Q: The target is a helix-turn-helix type 11 domain-containing protein from Gammaproteobacteria, possibly just one domain of it.

Target sequence: MTSKPSKTQTSFLRRLLVAHLIENDCNTVLKIVKATGMPRRTAQDTIKALHEIEVIIEQYSKGKYRVIDWGAVNKVWIENNLTHVCNVLSYPCVELELNRRTLE

Starting nanobody, numbered sequentially along the chain: QVQLQESGGGLVQAGGSLRLSCAASGSTDGITDMGWYRQAPGKLRELVAAIDTDGDTIYADSVKGRFTISRDNAKNTVYLQMNSLKAEDTAVYYCNAAANEDGDYREYWGQGTQVTVSS

Predicted structure:
């Protein structure tokens, strides 16, 4: 029980992960769900909550998002720590999905 | 507001097939993805399949390889082709649409259609 990550940690890391996914062509709710296995509502709520960490996104087309401003978030850290973030969130390895997307 | 109209449910023998349809009407330009959920008696509603505007799909593990979700060129109608049906597929199937309307995320639900798989 006490070894589980806090809500504060998971909420923050999930926002970092979703912003990273949007930047890397997983820029719809279903693409995010497919890459992470998170519930569809969780993906939607996380997108809506990105402004709370000063990451600004826009919907530039029907259901498609892009990152406009990263604020104080260090996106290079996210890229270098994806396995850690996914492990804390108990999501599958996002690096495998990104490698597959790159080959496509 | 979005209205969803399901059709295609019914009674079918195990191993058989059904095709569900769901047509969206009303204020549909905010719809980002559509799909199907199901609820069996005494169980929680679960996602079956969904498809977005890019044509990306997701499926529940229990239906992969047997069910196929698709959409027509109008983007306001989705279909669920249900093959190799099993008794465990018996449920009420609900069409769902997710929309982003002026920054507000919304979900819309159909009234549901019964699918019953007999042995």
């Amino acid at each position: 029980m006490t070894s589980k990550p806090s809500k504060t940690q998971t909420s923050f890391l999930r926002r970092l992960l979703v912003a990273h996914l949007i930047e890397n062509d997983c820029n719809t709710v279903l693409k995010i769900v497919k890459a992470t296995g998170m519930p569809r509502r969780t993906a939607q709520d996380t997108i809506k909550a990105l402004h709370e960490i000063e990451v600004i996104i826009e919907q530039y087309s029907k259901g498609k998002y892009r990152v406009i401003d990263w604020g104080a978030v260090n996106k290079v850290w996210i890229e270098n720590n994806l396995t850690h973030v996914c492990n804390v969130l108990s999501y599958p390895c996002v690096e495998l999905e990104l490698n597959r997307r790159t080959l496509e | 507001q979005v209205q969803l109209q399901e059709s295609g449910g019914g009674l079918v023998q195990a191993g058989g097939s059904l095709r569900l349809s769901c047509a969206a009407s009303g204020s549909t330009d905010g719809i980002t993805d559509m799909g199907w959920y199901r609820q069996a008696p005494g169980k929680l509603r679960e996602l079956v399949a969904a498809i977005d505007t890019d044509g990306d799909t997701i499926y529940a593990d229990s239906v992969k390889g047997r069910f196929t979700i698709s959409r027509d060129n109008a983007k306001n109608t989705v279909y669920l082709q249900m093959n190799s049906l099993k008794a465990e597929d018996t449920a009420v199937y609900y069409c769902n649409a997710a929309a982003n309307e002026d920054g507000d995320y919304r979900e819309y639900w159909g009234q549901g259609t019964q699918v019953t798989v007999s042995s």

A: Every structure and binding effect here comes from computation, not measurement.

Q: How does D33G change the nanobody's binding to the target?

A: It sharply erodes predicted binding. Asp33, in the binder's CDR1, rests against the target's Leu30 and forms a salt bridge with its Arg40. Glycine has no side chain to do either job, which may be why no reliable bound arrangement emerges.

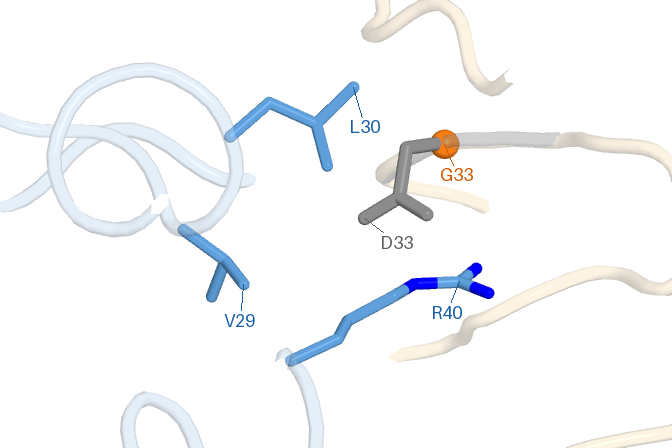
D33G overlaid on the earlier pose near target Val29, Leu30 and Arg40, with the old side chain gray, the new one orange and target residues blue. Dashes in these pictures mark polar contacts in a single prediction; only those that persist from model to model count as bonds in the text.

Q: Rate D33Q: helps, hurts, or neutral?

A: It hurts badly in the prediction, again leaving no trustworthy pose. Glutamine can hydrogen bond, but it is longer than aspartate and uncharged, so it probably cannot replace the pairing with the target's Arg40.

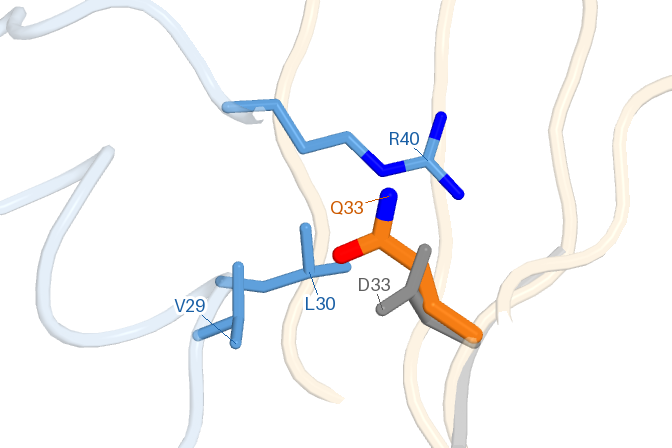
D33Q overlaid on the earlier pose, with target Val29, Leu30 and Arg40.

Q: Would E107S hurt the binder's grip on the target?

A: Yes, it is predicted to weaken binding greatly. Glu107, in CDR3, forms a salt bridge with the target's Arg41. Serine lacks both the reach and the charge for that, and the variant cannot be placed on the target with confidence.

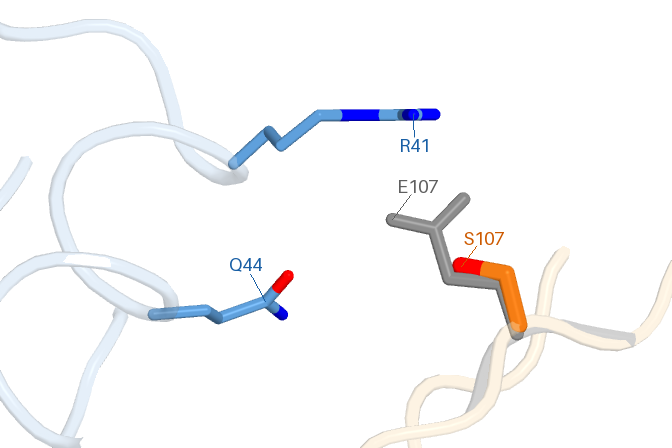
E107S overlaid on the earlier pose, with target Arg41 and Gln44.

Q: Would D33V be a step backward?

A: Yes, predicted binding worsens, though less than with glycine or glutamine. Valine lies against the target's Leu30 and Arg40 but forms no salt bridge. The binder's Glu107 picks up a bridge to Arg40, while its Asp54 loses one to target Lys31. Compact packing seems to make up for part of the missing charge.

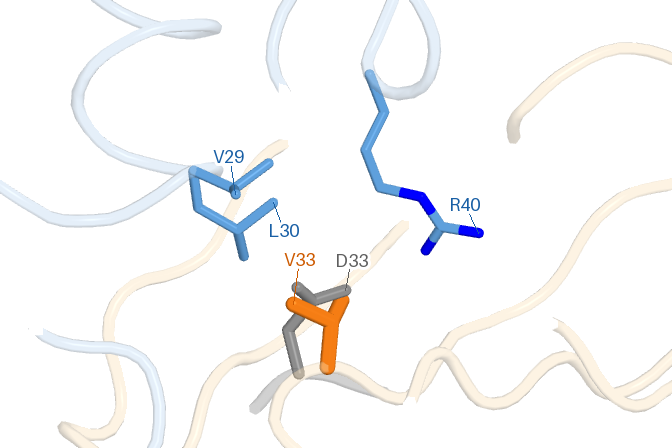
D33V, with target Val29, Leu30 and Arg40.

Q: What does I31L do to binding?

A: It leaves predicted binding about as is. Ile31, in CDR1, only grazes the target's Lys62, and leucine does the same. Exchanging similar hydrophobic side chains at the margin appears to matter little, and the starting nanobody remains the best design so far.

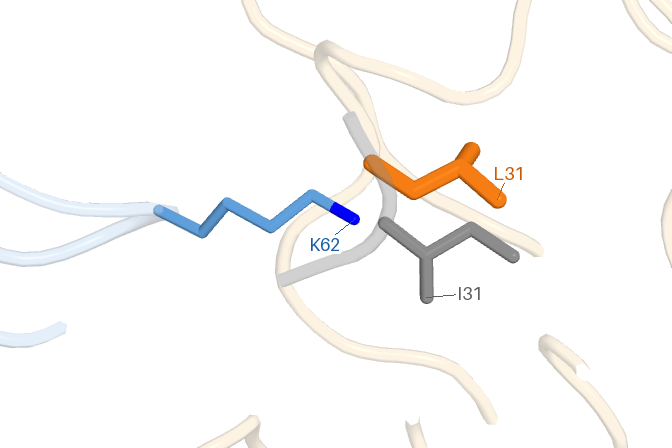
I31L, with target Lys62.

Q: Does N96W help, hurt, or make no difference?

A: It hurts, according to the prediction. Asn96, at the base of CDR3, hydrogen bonds to the target's Arg40. Tryptophan removes the amide that accepts this bond and may crowd the arginine, although without a dependable pose the cause stays uncertain.

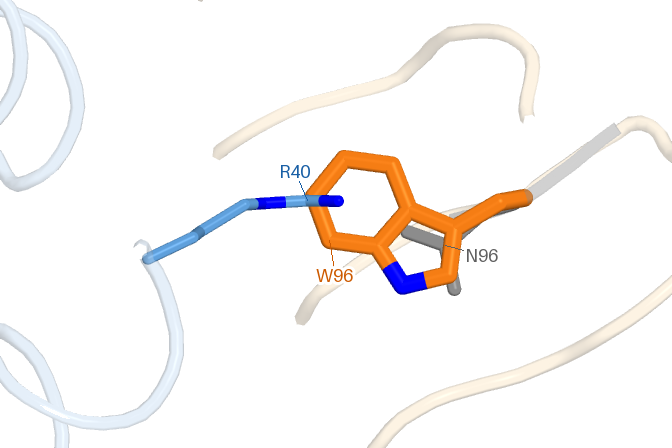
N96W overlaid on the earlier pose, with target Arg40.

Q: Would D52H loosen the binder's hold?

A: Yes, binding is expected to weaken. Asp52, in CDR2, hydrogen bonds to the target's Thr28 and sits against its Leu30. Histidine instead leans on Thr28 and Lys64 and bonds to the backbone of Lys62.

The binder's Thr53 loses its own bond to that backbone, its Asp54 loses the salt bridge to target Lys31, and its Asn100 stops packing against target Gln59. The larger ring seems to win its new contacts at the expense of other residues.

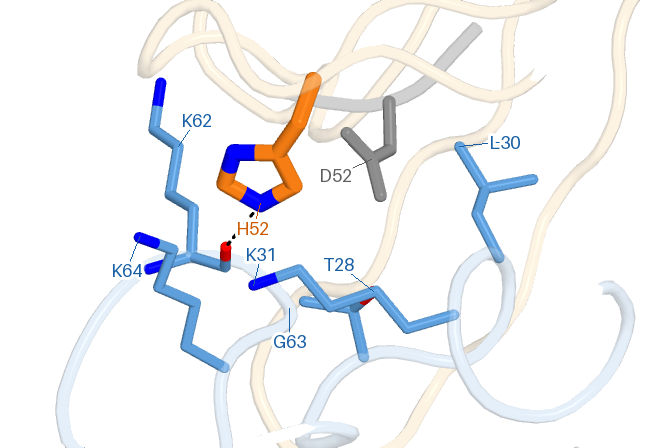
D52H, with target Thr28, Leu30, Lys31, Lys62, Gly63 and Lys64.

Q: Would T53S set this binder back?

A: No, in the prediction it is more like standing still. Thr53, in CDR2, rests on the target's Lys62 and hydrogen bonds to its backbone. Serine only brushes Lys62 and Lys64, which suggests that threonine's contacts contribute little.

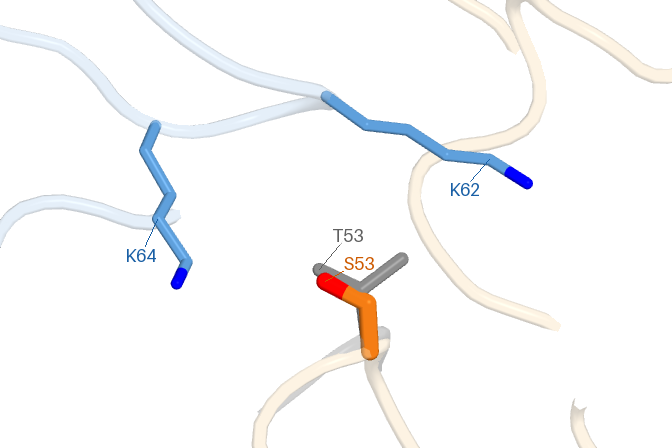
T53S, with target Lys62 and Lys64.

Q: Explain briefly how Y105F changes binding.

A: It boosts predicted binding. Tyr105, in CDR3, lies against the target's Gln44 and hydrogen bonds to it. Phenylalanine keeps the packing and gives up the bond. The binder's Glu107 gains a salt bridge to target Arg40, while its Tyr37 loses a hydrogen bond to that arginine and its Ile58 comes off target Leu30.

A purely nonpolar ring may settle better against this helix, though the contacts alone do not clearly explain the gain. This becomes the best design so far, and Phe105 is carried forward.

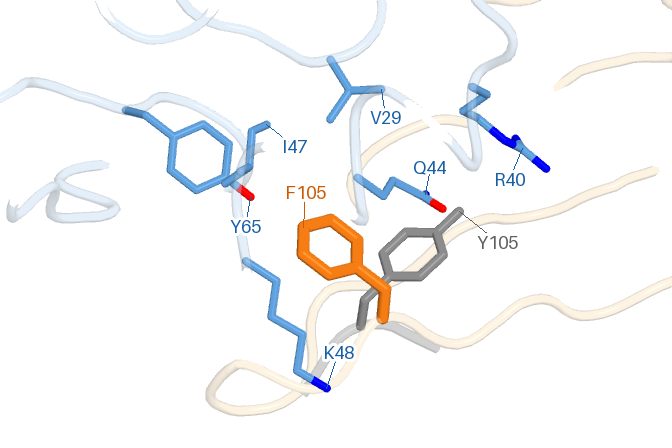
Y105F, with target Val29, Arg40, Gln44, Ile47, Lys48 and Tyr65.

Q: With Phe105 in place, how does D33G rate?

A: It hurts severely in the prediction. Asp33 still packs against the target's Leu30 and pairs with its Arg40, and with glycine there is once more no credible pose. The gain in CDR3 apparently cannot cover for this loss.

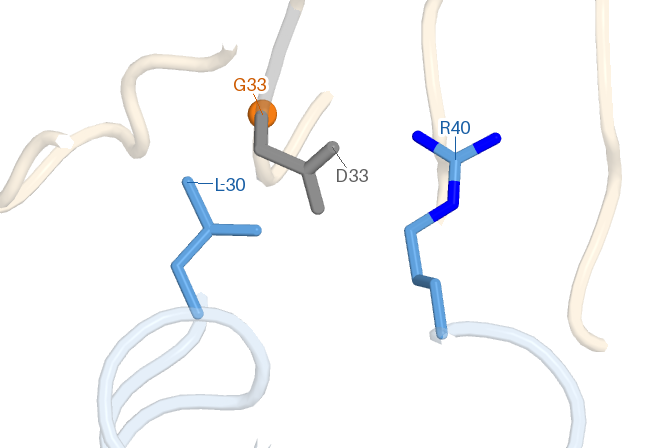
D33G overlaid on the pose of the Phe105 design, with target Leu30 and Arg40.

Q: Would D29R hurt the binder's grip?

A: Yes, it should weaken binding, going by the prediction. Asp29, in CDR1, hydrogen bonds to the target's Lys62 through its own backbone, and arginine keeps that bond. The binder's Thr32 slips off Lys62, while its Tyr37 regains the bond to target Arg40. A plausible cost is the added positive charge near a surface rich in lysine and arginine.

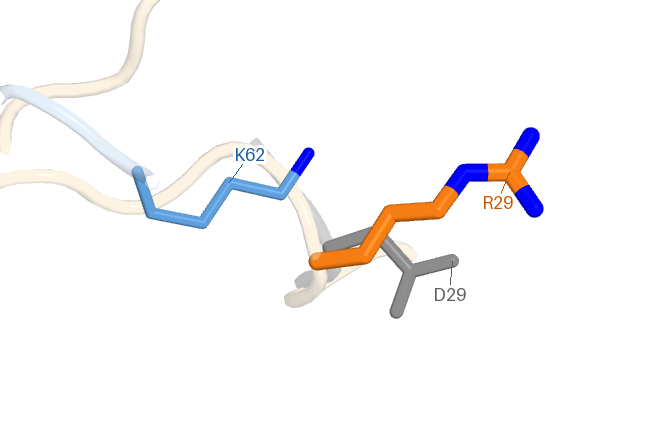
D29R, with target Lys62.

Q: Would T53W be a step backward?

A: No, it is a predicted step forward. Tryptophan gives up threonine's hydrogen bond to the backbone of target Lys62 but still packs against that residue. The binder's Asp29 also loses its backbone bond to Lys62, and its Thr32 no longer rests there.

A broad aromatic ring suits lysine's long carbon chain, which may outweigh those losses, and serine already suggested that threonine's bond is dispensable. The best design so far now carries Y105F/T53W.

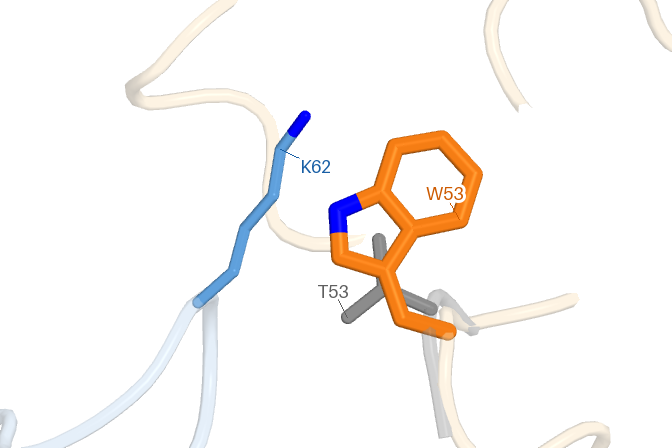
T53W, with target Lys62.

Q: How does D29A affect binding?

A: Predicted binding stays much the same. With Trp53 present, the binder's Asp29 makes only glancing contact with the target's Lys62, as does alanine. The acid seems unnecessary here, so arginine's earlier penalty more likely came from the charge or bulk it added.

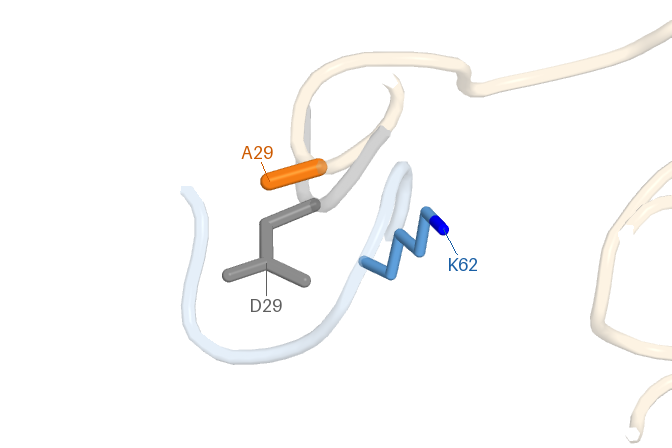
D29A, with target Lys62.

Q: Rate E107V: helps, hurts, or neutral?

A: It hurts greatly in the prediction, and no convincing pose is found. In the best design so far, Glu107 only skims the target's Arg40, Arg41 and Gln44, so direct contacts do not explain a loss this large. Its negative charge may attract the arginines even without a close salt bridge, which valine cannot do.

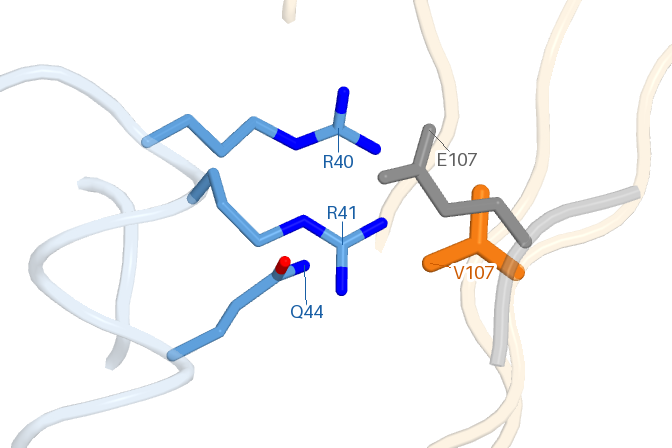
E107V overlaid on the earlier pose, with target Arg40, Arg41 and Gln44.

Q: Would D104N weaken the binder's hold?

A: No, binding is predicted to hold steady. Asp104, in CDR3, forms a salt bridge with the target's Lys48, whereas asparagine scarcely reaches it. That bridge may be exposed to water, where a charge pair often adds little.

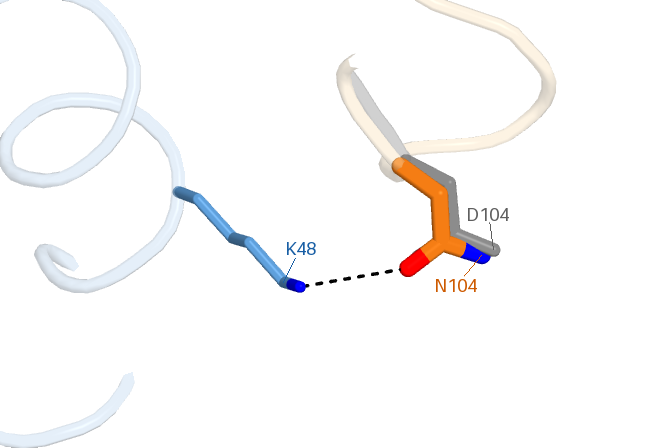
D104N, with target Lys48.

Q: Would T57Y be a setback?

A: Yes, modelled binding worsens. The backbone of Thr57, in CDR2, hydrogen bonds to the target's Lys34. With tyrosine that bond is gone and only slight contact remains. The larger side chain may shift the backbone while offering no packing in return.

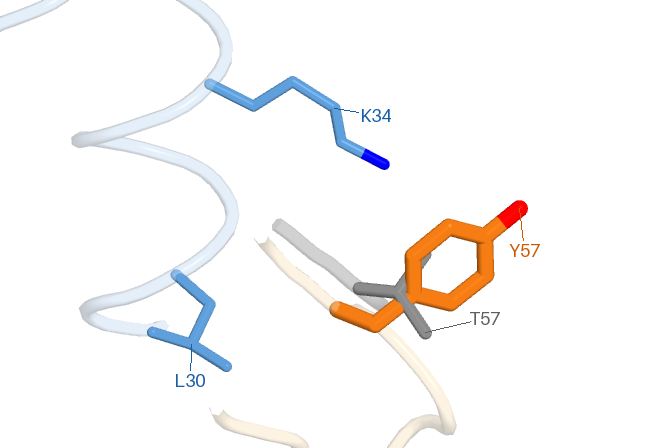
T57Y, with target Leu30 and Lys34.

Q: What does E107P do?

A: It erodes predicted binding drastically, leaving no reliable pose. Glu107's light contacts with the target's Arg40, Arg41 and Gln44 again fall short of explaining this. Proline may distort the binder's backbone, but serine and valine fare very poorly too, so the missing negative charge is the likelier common cause.

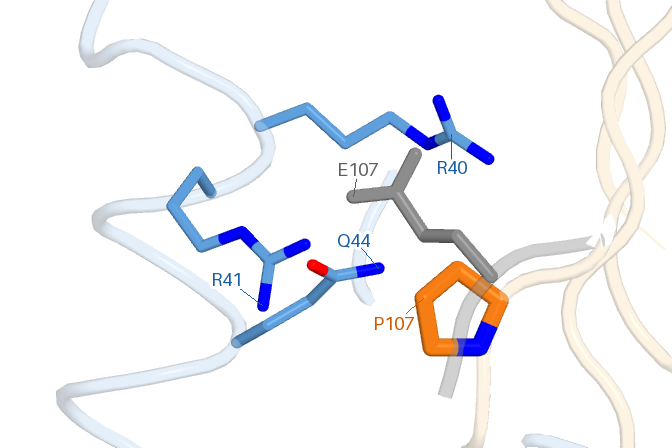
E107P overlaid on the earlier pose, with target Arg40, Arg41 and Gln44.

Q: Is A98F helpful, harmful, or neutral?

A: It helps in the prediction. Ala98, in CDR3, hardly reaches the target's Arg40 and Gln44, while phenylalanine packs against both and against Arg41. The ring probably fills spare room, and aromatic faces sit well against arginine.

The binder's Leu47 and Ala50 also come to rest on Arg40, and its Asn100 gains a backbone hydrogen bond to target Gln59. In exchange, binder Asp33 comes off target Leu30, binder Asp52 loses its bond to target Thr28, and binder Asp54 stops packing on target Lys64. Phe98 is kept.

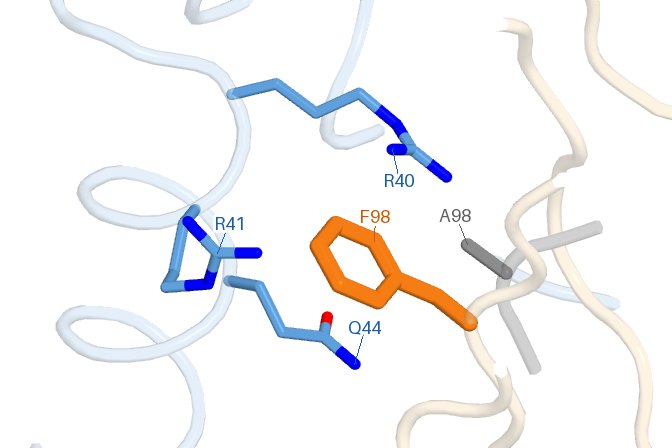
A98F, with target Arg40, Arg41 and Gln44.

Q: Which design is best overall?

A: The one carrying T53W/A98F/Y105F. It is predicted to bind far better than the starting nanobody, with a confidently modelled interface.

Final sequence: QVQLQESGGGLVQAGGSLRLSCAASGSTDGITDMGWYRQAPGKLRELVAAIDWDGDTIYADSVKGRFTISRDNAKNTVYLQMNSLKAEDTAVYYCNAFANEDGDFREYWGQGTQVTVSS

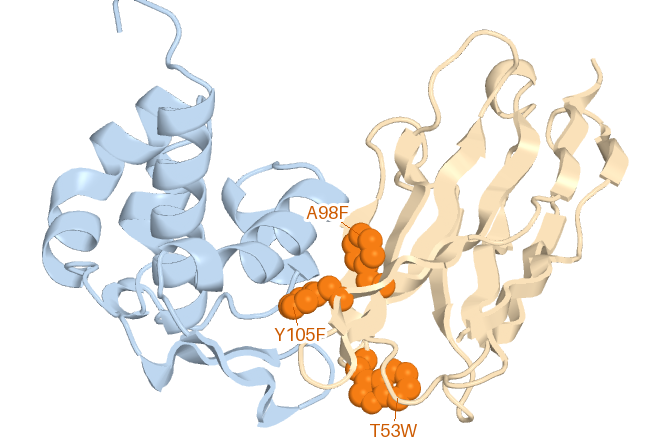
The whole final complex, with the target pale blue, the binder pale orange and the side chains that differ from the start as orange spheres.

Q: What does this target want from a binder?

A: The predictions favor acids facing its arginines: binder Asp33 at target Arg40 and binder Glu107 at target Arg41, with the nanobody's Asn96 and Tyr37 also hydrogen bonding to Arg40.

They favor aromatic rings at particular sites as well. The binder's Trp53 lies on target Lys62, its Phe98 on Arg40, Arg41 and Gln44, and its Phe105 on Gln44, Ile47 and Lys48.

In CDR2, they favor keeping Asp52 against target Leu30 and Thr57 with its backbone bond to target Lys34. The binder's Asp54 and Asp56 pair with target lysines, and its Ile58 covers Leu30, Val33 and Lys34, though these positions are untested by edits.

Alanine at binder position 29, leucine at 31 and asparagine at 104 appear tolerated. The predictions argue against removing the acids at 33 or 107, placing arginine at 29, or putting bulky rings at 52, 57 or 96.